# Reading a Nanobody Interface, One Change at a Time

The target is an NRDE family protein from Gammaproteobacteria, and the sequence shown may be one domain of it. The binder is a nanobody, a single antibody domain that makes its contacts mainly through three loops, CDR1, CDR2 and CDR3. Both chains are numbered sequentially from their first residue.

Target sequence: MCTLSWVYHGNNHYEVYFNRDEQRSRLPALEPQSVLIDGVHCLMPIDPVGGGSWISTNEHGVTVCLLNFYQGMTPNGELTSRGLIIKRLASSCSSQTVDSRLLDMDLSSFAPFTVVSFDTRRTANETVLWTWDGEQLRRSHAFAPIVSAAMHFEEARQYRLKLFNELITTMPDQEVGRLFHQTYDANYPHLSPLMERNDARTVSFTSVVVSSSKQEMNYQSIDNHRNVDFRTSLSCLKNDIVEQGVFK

Starting nanobody sequence: QVQLVESGGGSVQAGGSLRLSCAASGNTDIIFAFGWFRQAPGKEREGVAALVTPRGTTYYADSVKGRFTVSLDNAKNTVYLQMNSLKPEDTALYYCAASTIYRKGKLLPPELYNYWGQGTQVTVSA

Co-folded model of the target and the binder:
């Protein structure tokens, strides 16, 4: 279960926010790594299960996100890790290149997913997503927030949509994403963007800042959101300096 | 939503040519494919040609391959079907359609097209 939101500020500037929810038994992800793919410098956290990712940003100012699409049909047979989709898309020089790469892939071994791309030449109203449902690839317009959930999907989607819309109308634009993704409601912990269940919880919060001159990924590993003890990593492209710390 | 308006139908003698046009308006940036379909009296609607956007990859039914060409003018949001060497068996009501769905390497069946035009008649006399 995951939650994605974003904001475009104009002037080739956008921010992307991602809460990753995982089963408590899953190995922790590696903090963002600088990787070279097809001659393009990329930043992405690494899921040691399968060696892929769920979010990347690159030196062209292109950010790509992947969420599980639980409402699709999982193919029969041995599955290829969906995190490898991010590695195949990460070096794209535009959202148009993301589209053409998806068209060229053999998706038949992948469980269903949603991909969203961001680049500096788009506005919020021009954001497109691609959904692989196990049989067909579909384009749609994307509107924040995007929710991925295996259980209680409609309930979680409605709760998070309502919360996001309230924050848009009551808070400054630059605060909405962080406030939204850090919301924990003790009455509805399973519906909160900062999610908690017995079997799963939000394990990380990632923010990406892209402007004409920089691409920056802030990664916060979440140990226990009730006694918030974050491990923070800041990664920048070109002369990367990776900083790690405990953030409360 | 997407709206599609066909034009360019008419009557022509066998061996002649016609060019159909389909003007698209609305939320066209999510369209993966434009398709041309046709339906002769008493027959089922069949796929004729398709164009994948914005890449421009084209697919044709075997019965029209080499005679028909589908193209897109992005500036006008207009898809065209150039029909050459027309035969009496090409006589049908021709439909423009659009889909948000892609399947590599083949024409989509009509059920997978989300948006349809009203149709334009093509009549080819012997």
């Amino acid at each position: 279960m995951c939650t994605l939101s974003w904001v475009y500020h104009g002037n080739n500037h956008y921010e992307v926010y991602f809460n990753r929810d995982e089963q408590r038994s899953r190995l922790p992800a590696l903090e963002p790594q600088s990787v070279l793919i097809d001659g393009v410098h990329c930043l992405m956290p690494i899921d040691p299960v399968g060696g892929g990712s769920w979010i990347s940003t690159n030196e062209h100012g292109v950010t790509v996100c992947l969420l599980n699409f639980y409402q699709g049909m999982t193919p029969n047979g041995e599955l290829t890790s969906r995190g490898l989709i991010i590695k195949r898309l990460a070096s794209s020089c535009s959202s148009q290149t993301v589209d053409s790469r998806l068209l060229d892939m053999d998706l038949s071994s992948f469980a269903p997913f949603t991909v969203v791309s961001f680049d500096t030449r788009r506005t919020a109203n021009e954001t497109v997503l691609w959904t692989w449902d196990g049989e067909q690839l579909r384009r749609s317009h994307a509107f924040a927030p995007i929710v991925s959930a295996a259980m209680h999907f409609e309930e979680a989607r409605q709760y998070r949509l309502k919360l996001f819309n309230e924050l848009i109308t009551t808070m400054p634009d630059q605060e909405v994403g962080r406030l939204f993704h850090q919301t924990y409601d003790a009455n509805y912990p399973h519906l909160s963007p900062l999610m908690e269940r017995n079997d799963a919880r939000t394990v990380s919060f990632t923010s990406v800042v892209v402007s004409s001159s920089k691409q920056e990924m802030n990664y916060q590993s979440i140990d226990n959101h009730r006694n918030v003890d974050f491990r923070t990593s800041l990664s920048c492209l070109k002369n990367d300096i990776v900083e790690q710390g405990v953030f409360k | 939503q997407v709206q599609l308006v066909e034009s360019g139908g008419g009557s022509v003698q066998a061996g002649g040519s016609l060019r159909l046009s389909c003007a698209a308006s609305g939320n066209t940036d999510i369209i993966f494919a434009f398709g041309w379909f046709r339906q002769a009296p008493g027959k089922e609607r069949e796929g004729v040609a398709a164009l994948v956007t914005p890449r421009g990859t084209t697919y044709y039914a075997d019965s029209v391959k080499g005679r028909f060409t589908v193209s897109l003018d992005n500036a006008k949001n207009t898809v065209y079907l150039q029909m050459n060497s027309l035969k009496p068996e090409d006589t049908a009501l021709y439909y423009c359609a659009a889909s948000t769905i892609y399947r590599k390497g083949k024409l989509l069946p009509p059920e997978l097209y989300n948006y349809w035009g009203q149709g334009t008649q093509v009549t080819v006399s012997a």

The structures here are predicted models, and every statement about better or worse binding was computed from them, not measured at the bench.

In the starting model, the nanobody sat across a helix and neighboring strands of the target. The helix contributed Leu103, Asp104 and the backbone of Ser100. The strands contributed Trp130 and the run from Leu137 to His141, and a loop added Glu135 and Gln136. CDR1 lay along the strand residues, with binder Phe32 packed against Leu103, Trp130, Leu137, Arg138 and Arg139. CDR2 reached Arg139 through Thr53 and the helix through Arg55, which formed a salt bridge with Asp104. In CDR3, Thr100 and Tyr102 paired backbone to backbone with target Arg139 and Leu137, while Arg103 formed a salt bridge with Glu135.

## 1. F32M and T100I

The first candidate carried F32M in CDR1 and T100I in CDR3, and it was predicted to bind worse than the starting design. Phe32 had packed on a broad patch around target Leu103 and Trp130, and the Thr100 side chain had hydrogen-bonded to Arg138. The model gave no trustworthy placement for either new residue. Isoleucine cannot make a side-chain hydrogen bond, which may have contributed, but the two changes were not separated. The starting design remained the one to build on.

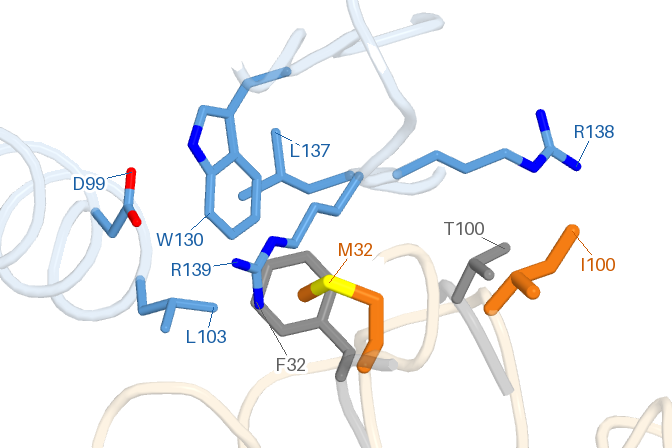
F32M and T100I near target Asp99, Leu103, Trp130, Leu137, Arg138 and Arg139, with old side chains in gray, new ones in orange and target residues in blue. Only one of the repeated predictions is pictured each time, with dashes for its possible hydrogen bonds; the description keeps to bonds found in a majority of the models.

## 2. Y102V

This candidate made a single change in CDR3, Y102V, and predicted affinity fell. Tyr102 had packed on target Leu103 while its backbone paired with Leu137. No reliable position emerged for the valine. Because nothing else changed, the loss belongs to this position; a likely reason is that valine is smaller and has no aromatic ring to lay against Leu103. The starting design was kept.

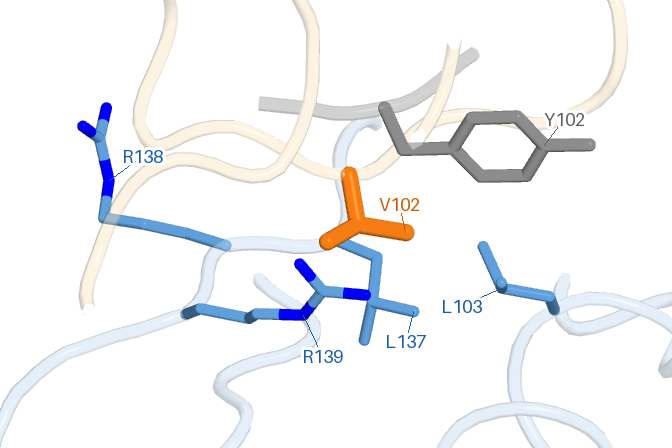
Y102V, laid onto the earlier design's pose, near target Leu103, Leu137, Arg138 and Arg139.

## 3. F32E, T100D and Y102E

Three changes came together here, F32E, T100D and Y102E, and they were expected to hurt binding. They replaced two aromatic residues and a threonine with acids. Phe32 and Tyr102 had both packed on target Leu103, and Thr100 had bonded to Arg138. The model could not place the new side chains dependably. Charged groups generally suit a greasy surface poorly, which may explain part of the loss, though no single change can be blamed. The starting design still stood.

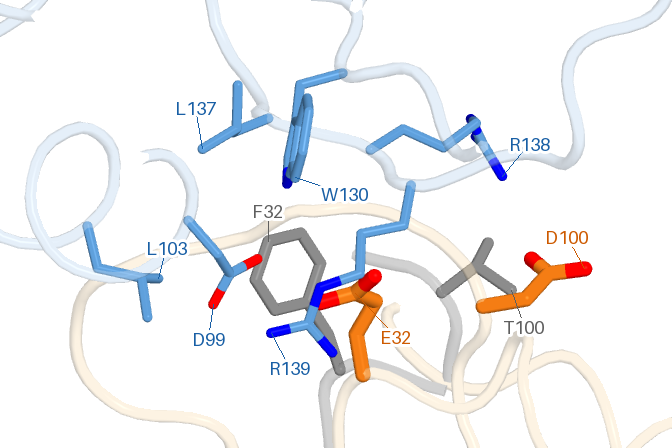
F32E and T100D, laid onto the earlier design's pose, near target Asp99, Leu103, Trp130, Leu137, Arg138 and Arg139.

## 4. R103Y

The next candidate changed one CDR3 residue, R103Y, and was predicted to bind worse. Arg103 had formed a salt bridge with target Glu135 and packed on Gln136. Tyrosine's new contacts could not be read with confidence, but it carries no positive charge, so it could not have replaced that salt bridge. This is the probable reason for the loss. The starting design was again retained.

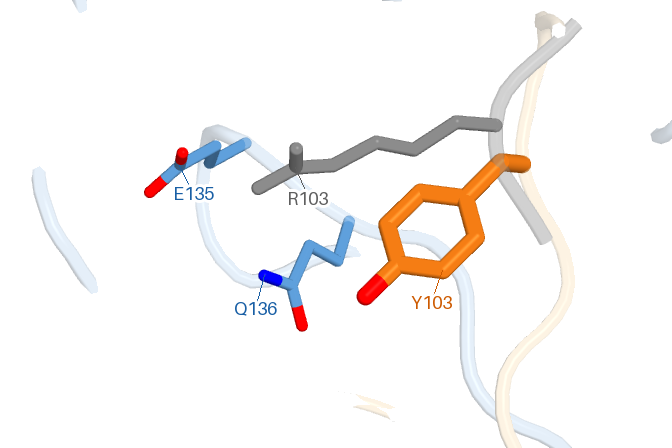
R103Y, laid onto the earlier design's pose, near target Glu135 and Gln136.

## 5. F32Y and I101V

This candidate paired F32Y in CDR1 with I101V in CDR3, and it was predicted to bind far better, becoming the best design so far. Tyr32 still packed on target Leu103 and Arg139, and it gained hydrogen bonds to Asp99 and Trp130. Val101 kept its contact with Gln136 but lost the one with Arg138.

Other contacts shifted too. The backbones of Asp29 and Ile30 gained hydrogen bonds to Arg139, while Thr53 lost its bonds to that residue. Tyrosine's hydroxyl, which phenylalanine lacks, plausibly helped, but the pair was not tested apart.

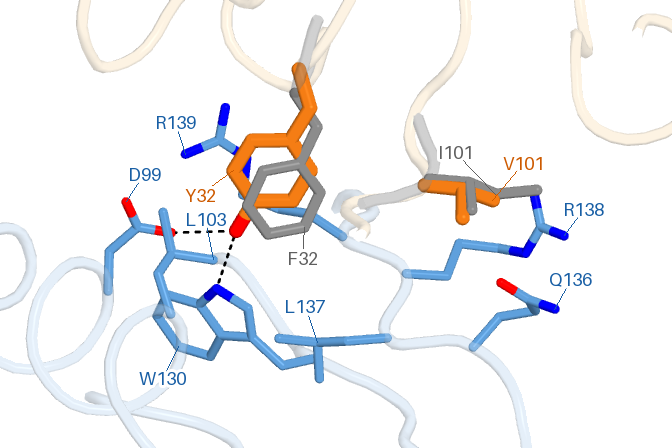
F32Y and I101V near target Asp99, Leu103, Trp130, Gln136, Leu137, Arg138 and Arg139.

## 6. D29S, I31R and Y102L

Built on that new design, this candidate combined D29S and I31R in CDR1 with Y102L in CDR3. It was predicted to bind far worse. Asp29 had hydrogen-bonded to target His141, the backbone of Ile31 had bonded to Arg139, and Tyr102 had packed on Leu103. None of the replacements settled into a dependable pose. I31R put a positive charge near the positively charged Arg139, a possible source of repulsion, but the three effects cannot be untangled. The best design so far was unchanged.

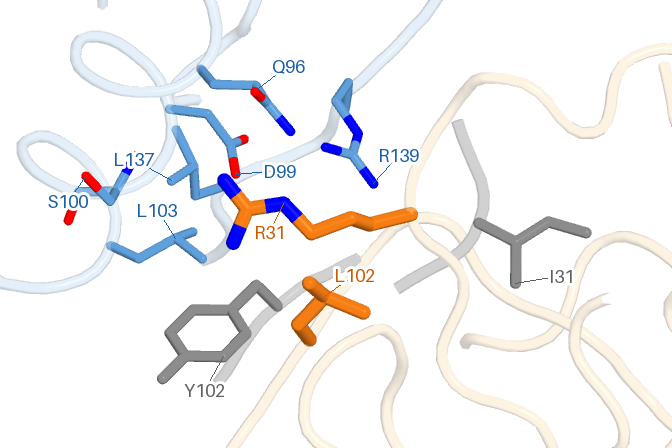
Y102L and I31R, laid onto the earlier design's pose, near target Gln96, Asp99, Ser100, Leu103, Leu137 and Arg139.

## 7. Y102V

Y102V was tried again, now alongside Tyr32 and Val101, and predicted affinity fell sharply. In this background too, Tyr102 had packed on target Leu103 and paired through its backbone with Leu137. The valine once more lacked a well-defined placement. As before, the smaller, non-aromatic side chain is the likeliest explanation, and here the predicted cost was large. The best design so far kept its tyrosine.

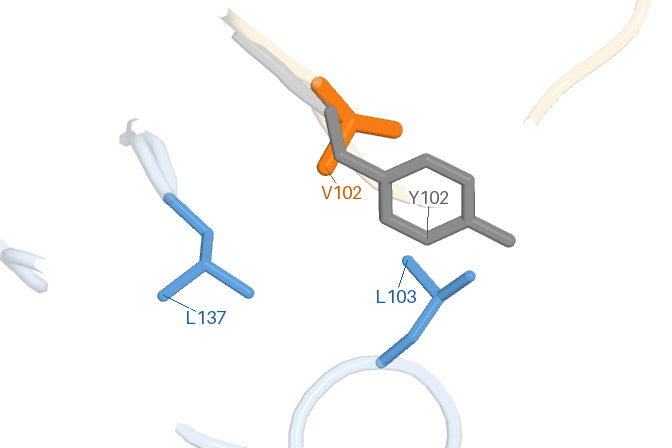
Y102V near target Leu103 and Leu137.

## 8. K104L

A single CDR3 change, K104L, was expected to reduce affinity greatly. In the best design so far, the side chain of binder Lys104 had hydrogen-bonded to the backbone of target Asp104, on the helix. Leucine's position was too uncertain to interpret, but its hydrocarbon side chain cannot form such a bond. That loss probably mattered, and Lys104 was kept.

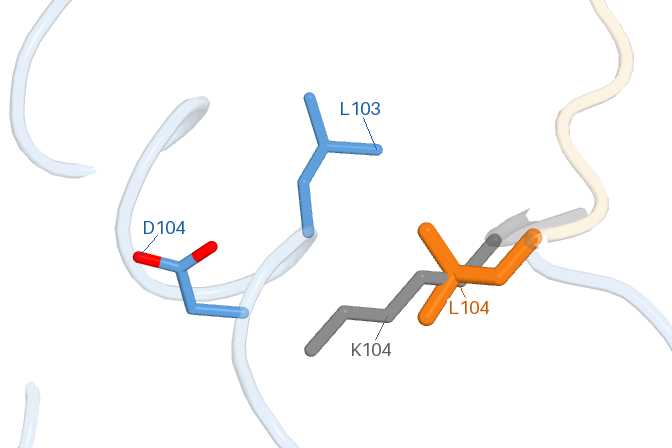
K104L near target Leu103 and Asp104.

## 9. D29S, I30S and Y102F

This candidate joined D29S and I30S in CDR1 to Y102F in CDR3, and it was predicted to impair binding severely. Asp29 had bonded to target His141, and Ile30 had packed on Arg139, Ser140 and His141. Tyr102 had covered Leu103. The new side chains had no clear resting place in the model. I30S removed much of a greasy side chain, a plausible cost. Phenylalanine keeps the ring at position 102, so this mixed result does not show whether the hydroxyl there matters. The best design so far stood.

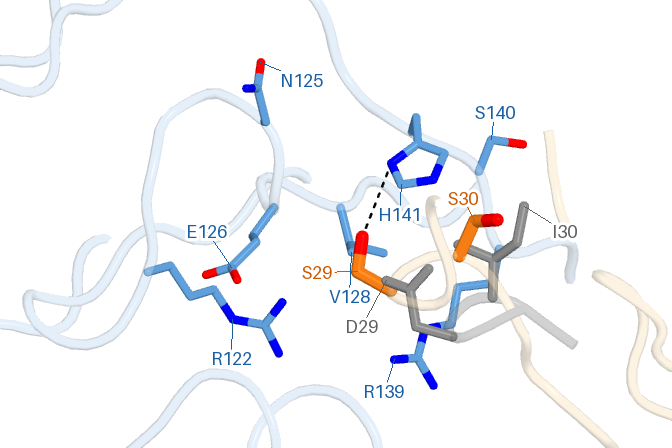
I30S and D29S near target Arg122, Asn125, Glu126, Val128, Arg139, Ser140 and His141.

## 10. V101E and Y102Q

Two neighboring CDR3 residues changed here, V101E and Y102Q, and the candidate was predicted to bind far worse. Val101 had packed on target Gln136, and Tyr102 on Leu103. Neither replacement could be located with assurance. Glutamine is polar and has no aromatic ring, so it was probably a poor partner for Leu103. How much V101E added cannot be told. Nothing was carried forward.

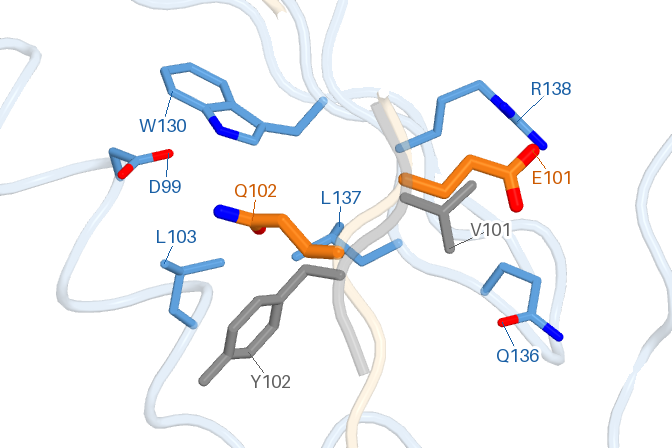
Y102Q and V101E, laid onto the earlier design's pose, near target Asp99, Leu103, Trp130, Gln136, Leu137 and Arg138.

## 11. N27D, P54W and R55K

This candidate brought together N27D in CDR1 and P54W and R55K in CDR2. It was predicted to improve binding and became the best design so far. Asp27 still packed on target His141, as Asn27 had. Trp54 covered Leu103, as Pro54 had, and also reached Asp104. Lys55, by contrast, made only slight contact with Asp104, where Arg55 had held a salt bridge. The larger aromatic surface of tryptophan may have outweighed that loss, though the three changes were never separated.

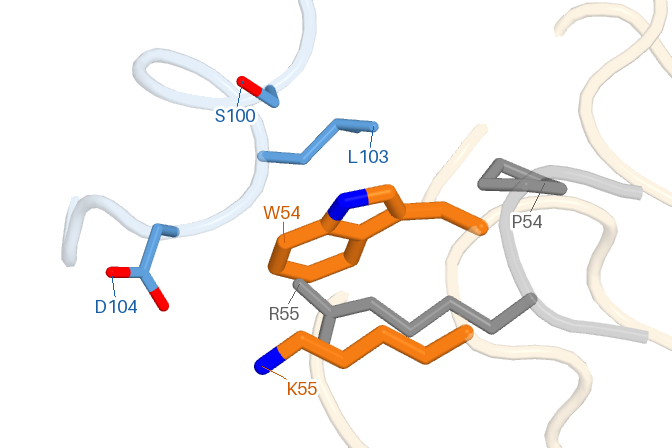
P54W and R55K near target Ser100, Leu103 and Asp104.

## 12. I31T and Y102Q

I31T in CDR1 was combined with Y102Q in CDR3, and predicted affinity fell by a large margin. The backbone of Ile31 had hydrogen-bonded to target Arg139, while Tyr102 had packed on Leu103. The model left both new residues without a settled position. The loss of the aromatic ring at 102 is again a reasonable suspect, but the share due to I31T is unknown. The best design so far was retained.

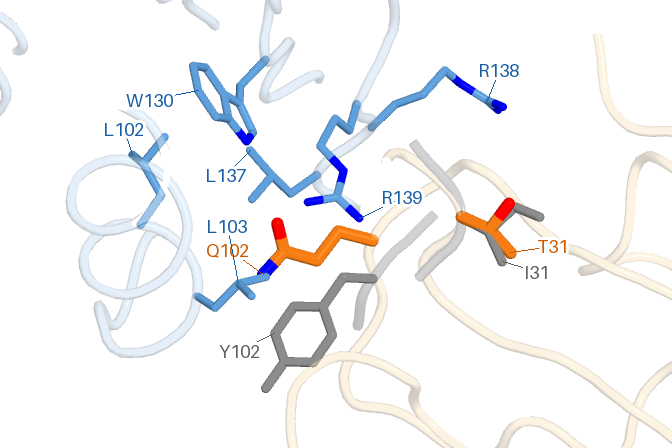
Y102Q and I31T, laid onto the earlier design's pose, near target Leu102, Leu103, Trp130, Leu137, Arg138 and Arg139.

## 13. P109D

P109D, a lone change in CDR3, was expected to enhance affinity, and it was carried forward in the new best design so far. Neither Pro109 nor Asp109 held a steady contact with the target. Elsewhere, Asp27 gained a hydrogen bond to target His141, and Tyr32 gained packing on Trp130 and Leu137. Asp29 lost its bonds to Arg139 and His141, and Ile30 lost its backbone bond to Arg139. These mixed shifts do not clearly explain the improvement.

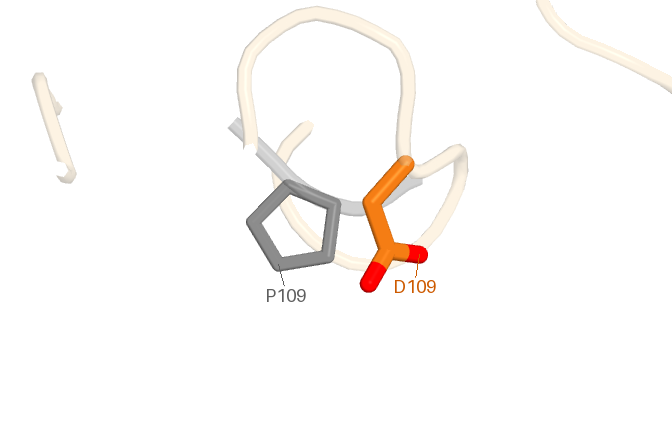
P109D, with the old binder laid onto the new pose and no target residue close enough to be drawn.

## 14. Y32W and Y102N

This candidate changed two aromatic positions, Y32W in CDR1 and Y102N in CDR3, and was predicted to bind far worse. Tyr32 had hydrogen-bonded to target Asp99 while packing across Leu103, Trp130 and the neighboring strand. Tyr102 had packed on Leu103. Neither new side chain had a position worth interpreting. Asparagine is small and polar, a likely handicap beside Leu103, but the effect of Y32W alone remains unknown. Both tyrosines stayed.

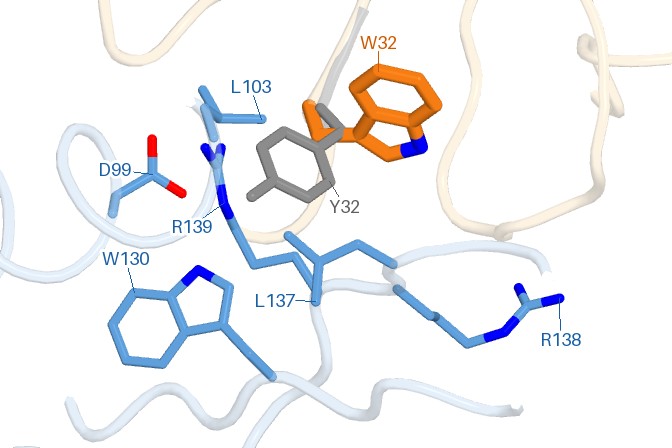
Y32W, laid onto the earlier design's pose, near target Asp99, Leu103, Trp130, Leu137, Arg138 and Arg139.

## 15. R103Y

R103Y returned on the improved background, and it was predicted to impair binding greatly. Arg103 now packed on target Gln136, with no salt bridge to Glu135 in this model. Tyrosine again lacked a reliable pose. Losing a positive charge close to acidic Glu135 may still have been costly, but the contacts alone do not account for so large a drop. Arg103 was kept.

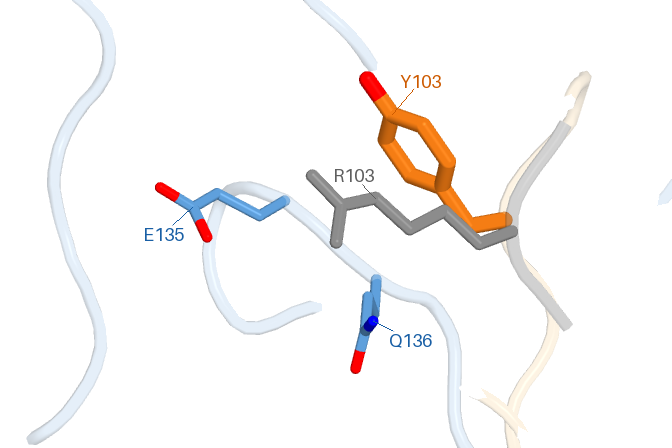
R103Y near target Glu135 and Gln136.

## 16. V101Y

The single change V101Y in CDR3 was predicted to leave binding about the same. Tyr101 packed on target Gln136 and Arg138, just as Val101 had, which fits the near-even result. The neighboring Thr100 lost its hydrogen bond to Arg138, with no clear net effect. With no predicted gain, the best design so far kept Val101.

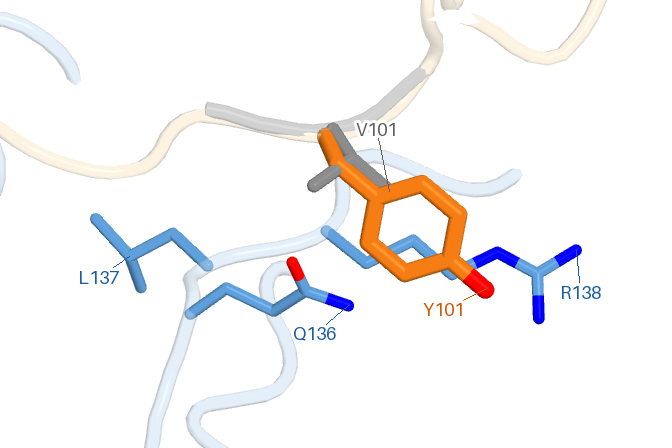
V101Y near target Gln136, Leu137 and Arg138.

## 17. D27E, Y32F and W54F

This candidate combined D27E and Y32F in CDR1 with W54F in CDR2, and it was predicted to bind worse. Glu27 still packed on target His141 but lost Asp27's hydrogen bond, while Asp29 gained one to the same residue. Phe32 kept most of the packing but lost the bond to Asp99, as expected without a hydroxyl. Phe54 kept Gln96, Asp99 and Arg139 but lost Val128 and Trp130, perhaps because its ring system is smaller. The cost cannot be divided among the three, and the best design so far was not replaced.

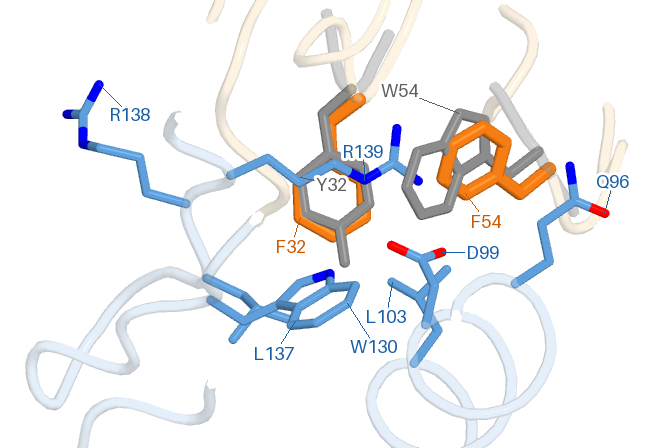
Y32F and W54F near target Gln96, Asp99, Leu103, Trp130, Leu137, Arg138 and Arg139.

## The overall best design

The overall best was the candidate from section 13. It carried N27D, F32Y, P54W, R55K, I101V and P109D, and was predicted to bind far better than the starting design. In its model, Lys55 formed a salt bridge with target Asp104.

Final nanobody sequence: QVQLVESGGGSVQAGGSLRLSCAASGDTDIIYAFGWFRQAPGKEREGVAALVTWKGTTYYADSVKGRFTVSLDNAKNTVYLQMNSLKPEDTALYYCAASTVYRKGKLLDPELYNYWGQGTQVTVSA

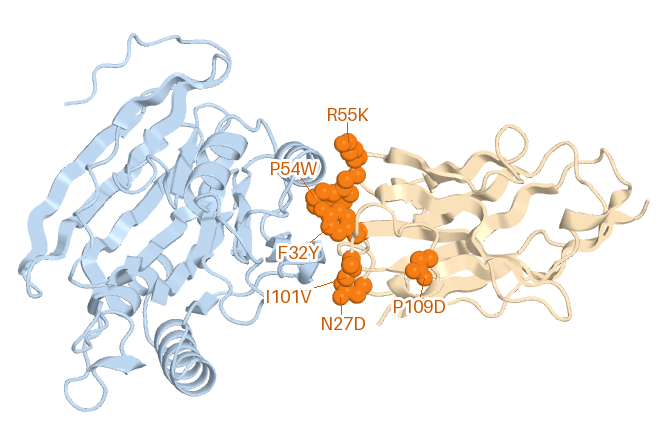
The whole final complex, with the target in pale blue, the binder in pale orange, and the side chains that differ from the start as orange spheres.

## What this target wants from a binder

The predictions favor a binder that covers target Leu103 and Trp130 with aromatic side chains while meeting the polar groups around them. The clearest lesson is at binder position 102, where tyrosine was favored and valine alone was costly in two backgrounds. Smaller, polar or acidic replacements also fared badly there, though always alongside other changes.

At position 32, the predictions favor tyrosine, which combines packing with a hydrogen bond to Asp99. That preference is less certain, because every change there came with another. Tryptophan at position 54 is similarly promising but unisolated.

Positive charge appears useful at position 103, near Glu135, where tyrosine alone hurt twice. Lysine was also favored over leucine at 104, although its bond to the target's helix was not a lasting feature of the final model. Position 101 looks more tolerant, accepting valine or tyrosine about equally.

Along CDR1, Asp27 and Ile30 sit against His141 and its neighbors, and the backbone of Ile31 bonds to Arg139. Changes at 29, 30 and 31 appeared only in losing combinations, so caution there is sensible but unproven. Aspartate at 109 was favored without any direct contact, a reminder that contacts do not explain every prediction.